# Reading a minibinder interface on an ester cyclase

The target is an ester cyclase from Actinomycetota.

Target sequence: MADPQTEETRRIVKRFTLDCENDFPLTDPSDESWKDRLWELFEELVHPDIVLHGIPGLTRGYRPWYERFVSVGQNFPDGLTTIDVLTAEGDKATMVWTWEGTHIREVMGAPPTGKRVRVQAVMVQRVEKGKIVEHWVGFDSMRWLEQLGLVGDDLSAIGTGHAVSPPSR

Starting minibinder sequence: MELFNQLNGVQRNVVYQVMVSAVFSGIDKQDEESVSKIEFMLRHAFEDQGVELPPSIDARDLAREVNAFLADRLRRAS

Co-folded model of the target and the binder:
Amino acid sequence: MADPQTEETRRIVKRFTLDCENDFPLTDPSDESWKDRLWELFEELVHPDIVLHGIPGLTRGYRPWYERFVSVGQNFPDGLTTIDVLTAEGDKATMVWTWEGTHIREVMGAPPTGKRVRVQAVMVQRVEKGKIVEHWVGFDSMRWLEQLGLVGDDLSAIGTGHAVSPPSR
Amino acid sequence: MELFNQLNGVQRNVVYQVMVSAVFSGIDKQDEESVSKIEFMLRHAFEDQGVELPPSIDARDLAREVNAFLADRLRRAS
């Protein structure tokens, strides 16, 4: 039998992922009630002093993290998260998920790119007393940027991460 | 990007993460306020990951380069 702490951890992390990442699709662009529902979920599931890793510029606090989710939802309103793997042990759960969405919001005064992004990511979350208190995330940022057309041919000139092999003659 | 090209692979990965964060944050202008936000993201990301920015590279100068690069590329991609 799985221990009660492990099952609570699994339940909290799964609910956060599915409810905060997916259940607010935009069916009417003028209807912003999804932000209120998202905030209610943050208040229920996330500790106010949550510690964040892997998100540049965000190190602590559920309100700045909520604001990031709002921004993502505005830029990619068709965003969809699919859980590929979820495991839990004690106070931690690890998840591999696939996120996809279309970039439809204006950025830096330019029209939206209209490009579709699909990335797989890894997350760890630690749960205490029914709330997420610590979060780690990692994904291939270069691949994300490539899909938006922000980096590409320049990668072959810049470095060798996922650089295209030199052509044979 | 002159300063970016001086970075090694690990350092470049940190900058890519900052670029993603900047796009997600809706940084929508090429100005000193946007540079300050990106500089903050850079300093925190390097510190959080234990990756050292080369002493010869100023974080704000790199942030300005990143801001300009993103603005140019977003314009071209649209």

All structures here are computed, and whether a mutation helps, harms or maintains binding is likewise calculated, not measured.

## Binder helices and target loops

What happens when p.Arg73Met replaces a charged side chain in binder helix 4?

Result: Predicted binding is reduced, so the starting design remains the parent. Both side chains lie against target Leu150, but neutral methionine cannot keep arginine's salt bridge to target Asp154. That loss probably outweighs a new contact between binder Tyr16 and target Ile158.

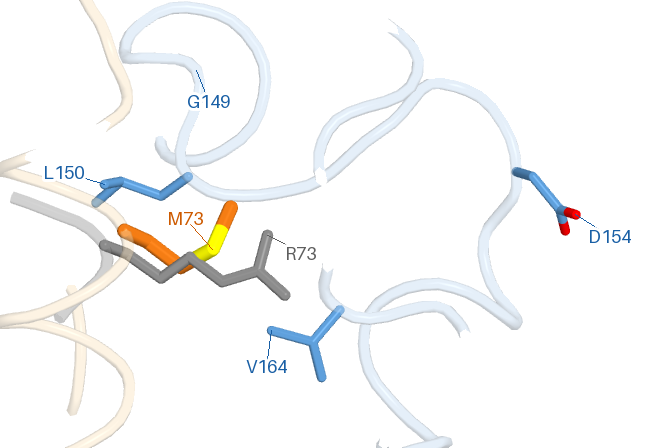
The p.Arg73Met site near target Leu150 and Asp154, with the old side chain gray, the new one orange and target residues blue. These views use one predicted model apiece and draw its polar contacts as dashes; the text follows the consensus of the predictions, so the two can differ.

Does one extra methylene matter, as with p.Asp48Glu in helix 3?

Result: Predicted binding is improved, and this design becomes the parent. Aspartate only grazes target His53 and Gly54. Glutamate rests against His53 and hydrogen-bonds to the Gly54 backbone, presumably thanks to its longer reach.

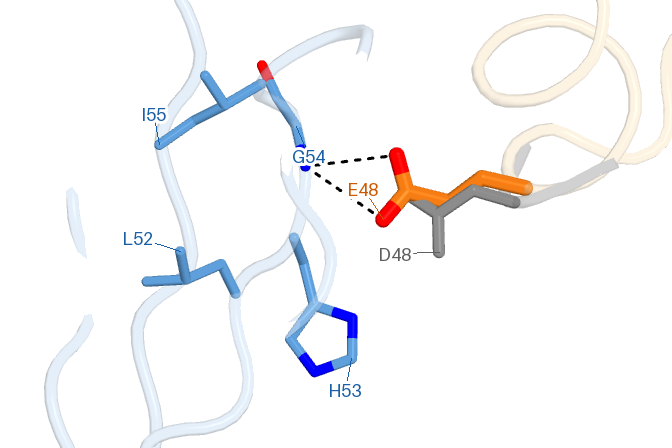
The p.Asp48Glu site with target His53 and Gly54.

How does a design combining p.Ser25Val, p.Met41Ser and p.Leu74Ala fare?

Result: Predicted binding is sharply reduced, and the parent stays. Binder position 25 hardly meets the target either way. In helix 3, Ser41 keeps methionine's contact with target Pro56 but loses Gly57, while in helix 4, Ala74 gives up target Val107 and Leu150. Thinner packing may be responsible, though no single mutation can be blamed.

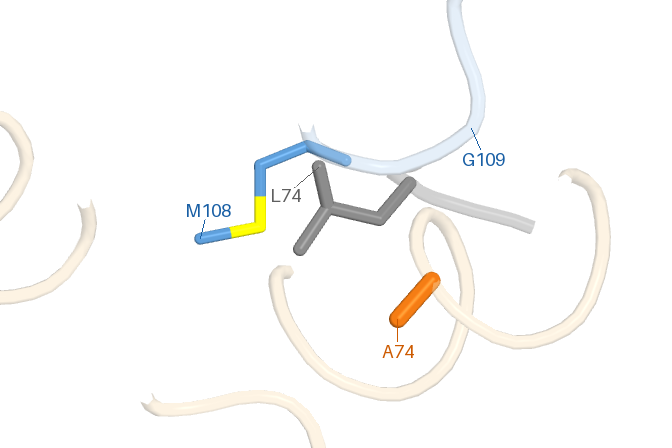
The p.Leu74Ala site near target Met108 and Gly109, with the old binder superimposed on the new pose.

## Along binder helix 2

What follows when p.Phe24Met swaps a ring for a flexible chain?

Result: The design has improved predicted binding and takes over as parent. Methionine keeps the backbone hydrogen bond to target Ser71 and the packing against Val72 and Trp144, but drops phenylalanine's contacts with Arg68 and Phe76. Binder Arg73 also gains a hydrogen bond to the target Gly149 backbone. Perhaps the rigid ring fits awkwardly here.

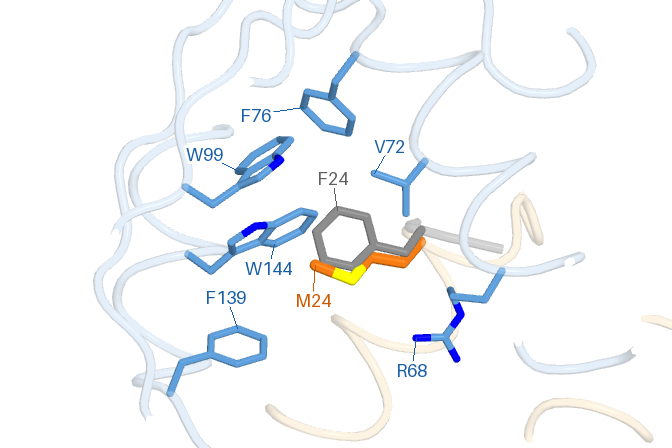
The p.Phe24Met site among target Arg68, Val72, Phe76 and Trp144.

And if a ring is introduced nearby, with p.Ser21Phe?

Result: This time predicted binding is reduced, and the parent is retained. Serine hydrogen-bonds to target Arg68 and the Pro56 backbone. Phenylalanine, lacking a hydroxyl, instead packs against target Ile55, Pro56 and Phe139. Binder Met24 also loses its bond to target Ser71. New hydrogen bonds from binder Gln17 and the Val23 backbone apparently fail to compensate.

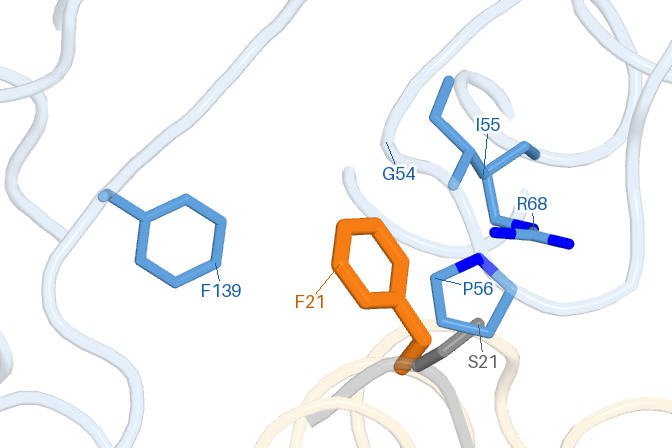
The p.Ser21Phe site with target Ile55, Pro56, Arg68 and Phe139.

What do p.Gln17Glu, p.Val18Asp and p.Lys29Arg do together?

Result: Predicted binding is greatly reduced, so none is kept. Binder positions 17 and 29 stay marginal, but Asp18 loses valine's packing against target Pro56. Binder His44 also loses Pro56 and its hydrogen bond to the target Gly57 backbone. Carboxylates beside a nonpolar proline may be costly, although the mutations are not separated.

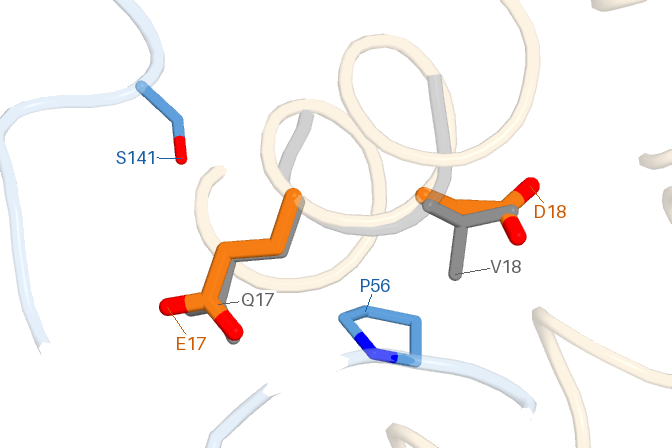
The p.Gln17Glu and p.Val18Asp sites with target Pro56 and Ser141.

What about a negative charge earlier in the helix, from p.Asn13Asp?

Result: Predicted binding is essentially unchanged, and the parent stands. Neither side chain makes lasting contact with the target, which probably leaves the charge little to disturb.

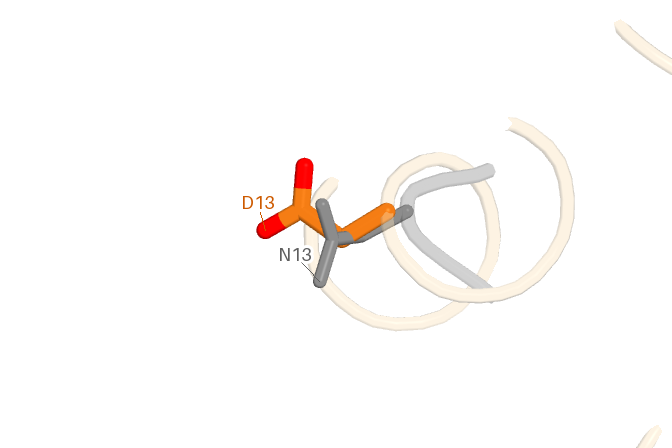
The p.Asn13Asp site, with no target residue close enough to draw.

## Helix 4 and the nonpolar face of helix 2

What does p.Leu74Ala do alone?

Result: It leaves predicted binding about the same and is not adopted. Leucine contacts target Leu150 in this parent, whereas alanine contacts Val107. Binder Leu70 now reaches Leu150 and binder Ala77 meets target Gly149, so neighbors may compensate. The earlier triple mutant's decline may therefore involve its other mutations, though the parent has since changed.

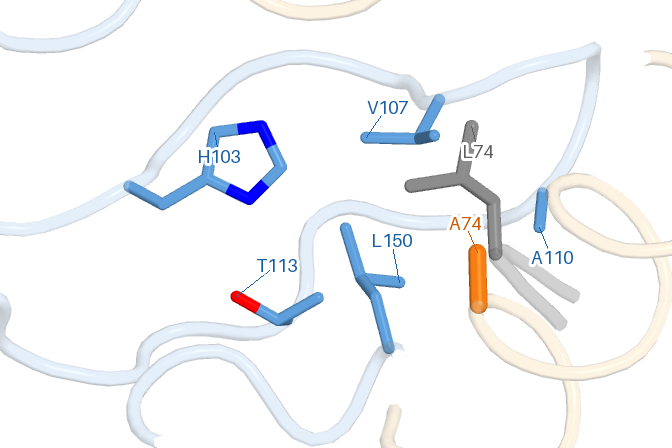
The p.Leu74Ala site with target Val107 and Leu150.

How do p.Arg12Lys, p.Val23Ile and p.Asn67Leu act in combination?

Result: Together they give improved predicted binding, and all enter the new parent. Binder position 12 stays clear of the target. Ile23 keeps valine's contact with target Trp144 and adds a backbone hydrogen bond to Asn75. In helix 4, Leu67 meets target Met108, where asparagine had no stable partner, and binder Leu74 regains target Val107. Added nonpolar packing plausibly helps, but the credit cannot be divided.

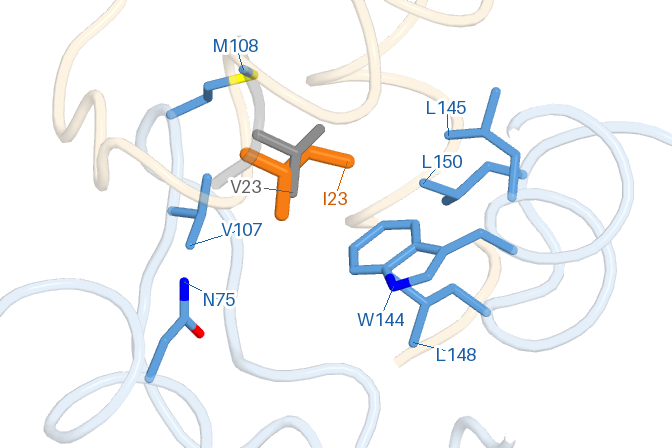
The p.Val23Ile site with target Asn75, Trp144 and Leu145.

What if p.Lys12Asn then removes the charge at position 12?

Result: Predicted binding hardly moves, and the parent keeps lysine. Neither residue engages the target consistently, suggesting that this helix 2 position contributes little.

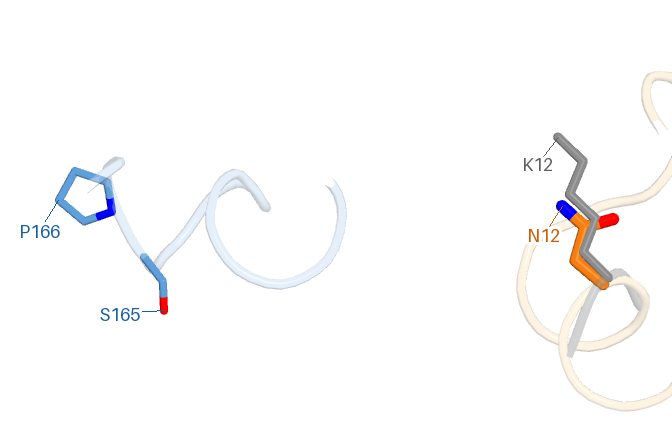
The p.Lys12Asn site near target Ser165 and Pro166.

How does p.Tyr16Ile, from aromatic to branched aliphatic, compare?

Result: There is no appreciable change in predicted binding, so tyrosine stays. Isoleucine preserves contact with target Met142 and Leu145 and adds Ser141 and Ile158. Binder Phe4 and Lys12 also reach target Ile158, and binder Arg73 forms a salt bridge to target Asp154. Why these additions bring no gain is unclear.

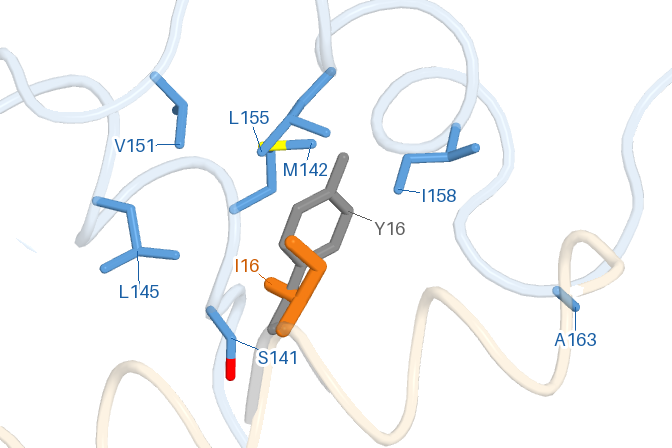
The p.Tyr16Ile site with target Ser141, Met142, Leu145 and Ile158.

## The binder loop and helix 3

Does neutralizing the loop's aspartate with p.Asp28Asn matter?

Result: Predicted binding is effectively unchanged, as is the parent. Both residues hydrogen-bond to target Gly109 backbone to backbone, an interaction that needs no particular side-chain charge.

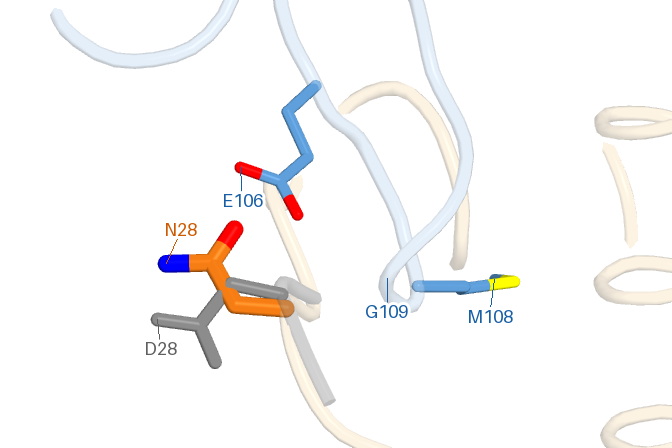
The p.Asp28Asn site with target Met108 and Gly109.

What comes of shrinking a helix 3 residue through p.His44Ser?

Result: The design matches the parent in predicted binding, or nearly so, and is set aside. Histidine's packing against target Pro56, Gly57 and Thr59 disappears, but serine preserves the hydrogen bond to the Gly57 backbone. That bond may matter more than the ring.

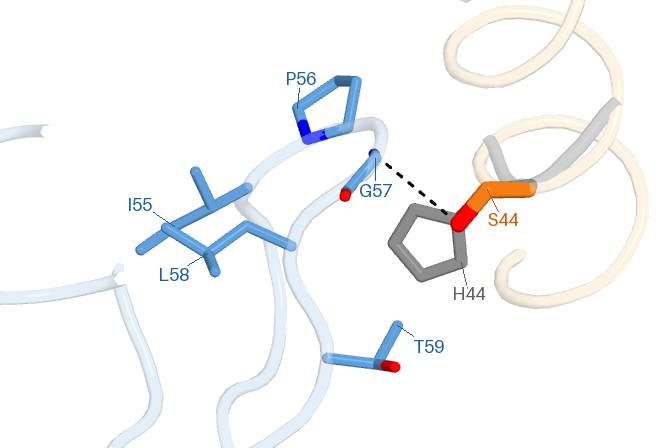
The p.His44Ser site with target Pro56, Gly57 and Thr59.

What does an aromatic residue in the loop, p.Lys29Tyr, bring?

Result: Predicted binding holds roughly steady, and lysine remains. Both side chains merely brush target Met108, so the ring seems to find little to pack against.

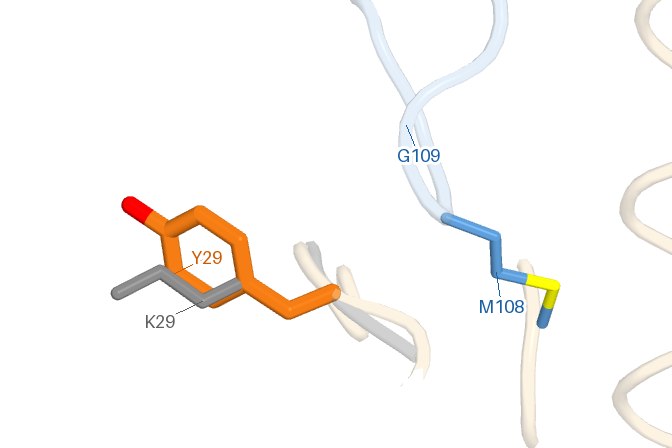
The p.Lys29Tyr site near target Met108 and Gly109.

What happens when p.Asn13Asp and p.Val18Ala accompany the reversion p.Glu48Asp?

Result: Predicted binding is about unchanged, and the parent continues. Binder position 13 stays out of contact, Ala18 loosens from target Pro56, and Asp48 loses the His53 packing and Gly54 hydrogen bond on the target. These losses do not explain the outcome; glutamate's earlier advantage may depend on the surrounding sequence.

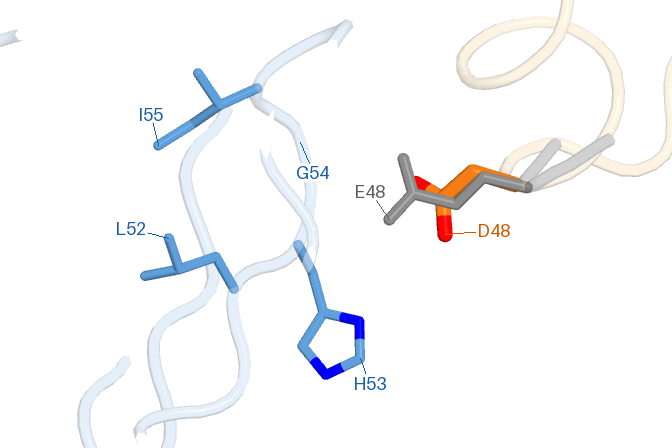
The p.Glu48Asp site with target His53 and Gly54.

And what of p.Phe40Tyr, p.Glu48Gln and p.Ala77Leu together?

Result: Reduced predicted binding leaves the parent in place. Binder Tyr40 still contacts target Gly57, while Gln48 loses glutamate's hold on target His53 and Gly54. In helix 4, Leu77 adds target Thr113 and Lys115 to its Gly149 contact, but binder Phe69 loses target Val151. Since the preceding design tolerates losing Glu48's contacts, that loss alone is an uncertain explanation.

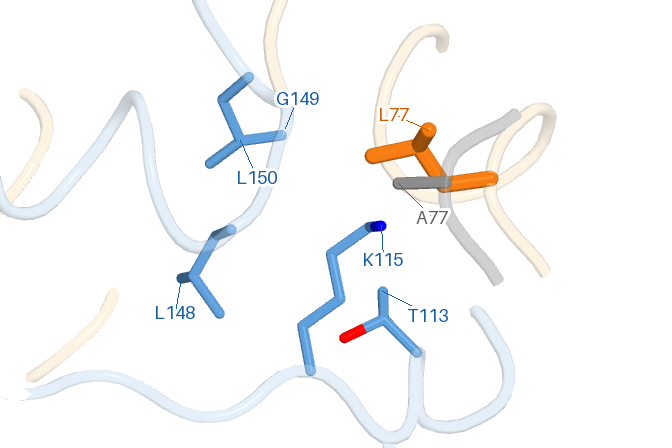
The p.Ala77Leu site with target Thr113, Lys115 and Gly149.

## Facing target Val72 and Met108

What does trimming helix 2 with p.Met24Ala do?

Result: Predicted binding stays much the same, and methionine is retained. Alanine loses the packing against target Val72 and Trp144 but keeps the backbone hydrogen bond to Ser71. Methionine's earlier benefit may thus owe more to removing phenylalanine than to its own packing.

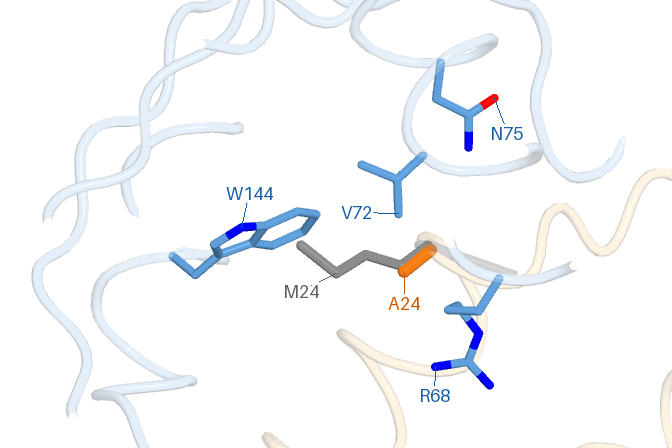
The p.Met24Ala site with target Val72 and Trp144.

Does branching matter in helix 4, where p.Leu67Ile exchanges isomers?

Result: Predicted binding is practically unchanged, and leucine stays. Either side chain rests against target Met108, suggesting that both nonpolar shapes suit this spot.

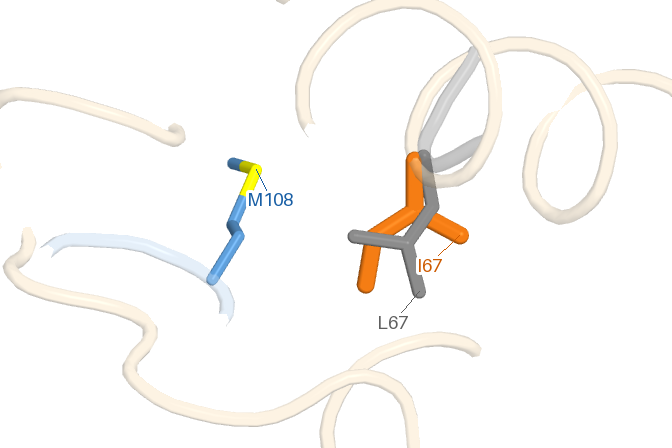
The p.Leu67Ile site with target Met108.

## The interface as a whole

The best design carries p.Arg12Lys, p.Val23Ile, p.Phe24Met, p.Asp48Glu and p.Asn67Leu. Its predicted binding is greatly improved over the start, and its interface is modelled with confidence.

Final sequence: MELFNQLNGVQKNVVYQVMVSAIMSGIDKQDEESVSKIEFMLRHAFEEQGVELPPSIDARDLAREVLAFLADRLRRAS

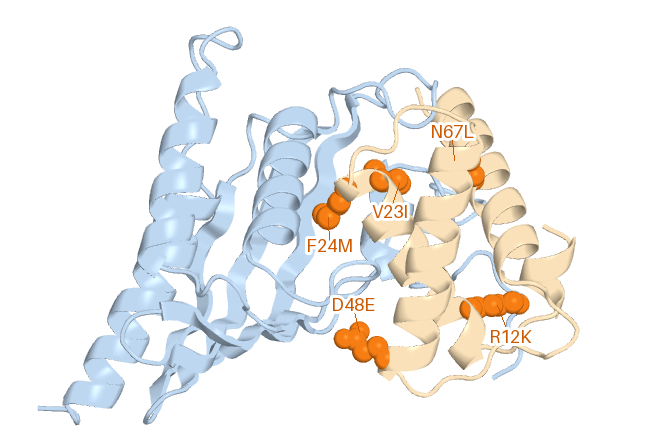
The final complex, with the target pale blue, the binder pale orange and side chains differing from the start as orange spheres.

The predictions favor a nonpolar face on binder helix 2, where Tyr16, Met19, Val20 and Ile23 together cover target Phe139, Met142, Trp144 and Leu145. Isoleucine also serves at binder position 16, and position 24 suits methionine or alanine better than phenylalanine. Binder Ser21 appears to need its small hydrogen-bonding side chain.

Along target residues 53 to 59, the modelled interface uses nonpolar binder Val18, Phe40 and Met41, a hydrogen-bonding residue at 44, and Glu48, whose advantage seems conditional. In helix 4, the predictions favor arginine over methionine at 73 and accept leucine or isoleucine at 67, facing target Met108. Binder positions 12, 13, 28 and 29 tolerate the single mutations tried.

The predictions argue against phenylalanine at binder positions 21 and 24. Less certainly, because the evidence comes from combined mutations, they also discourage acidic residues at 17 and 18, beside target Pro56, and thinning the packing at 41 and 74 together.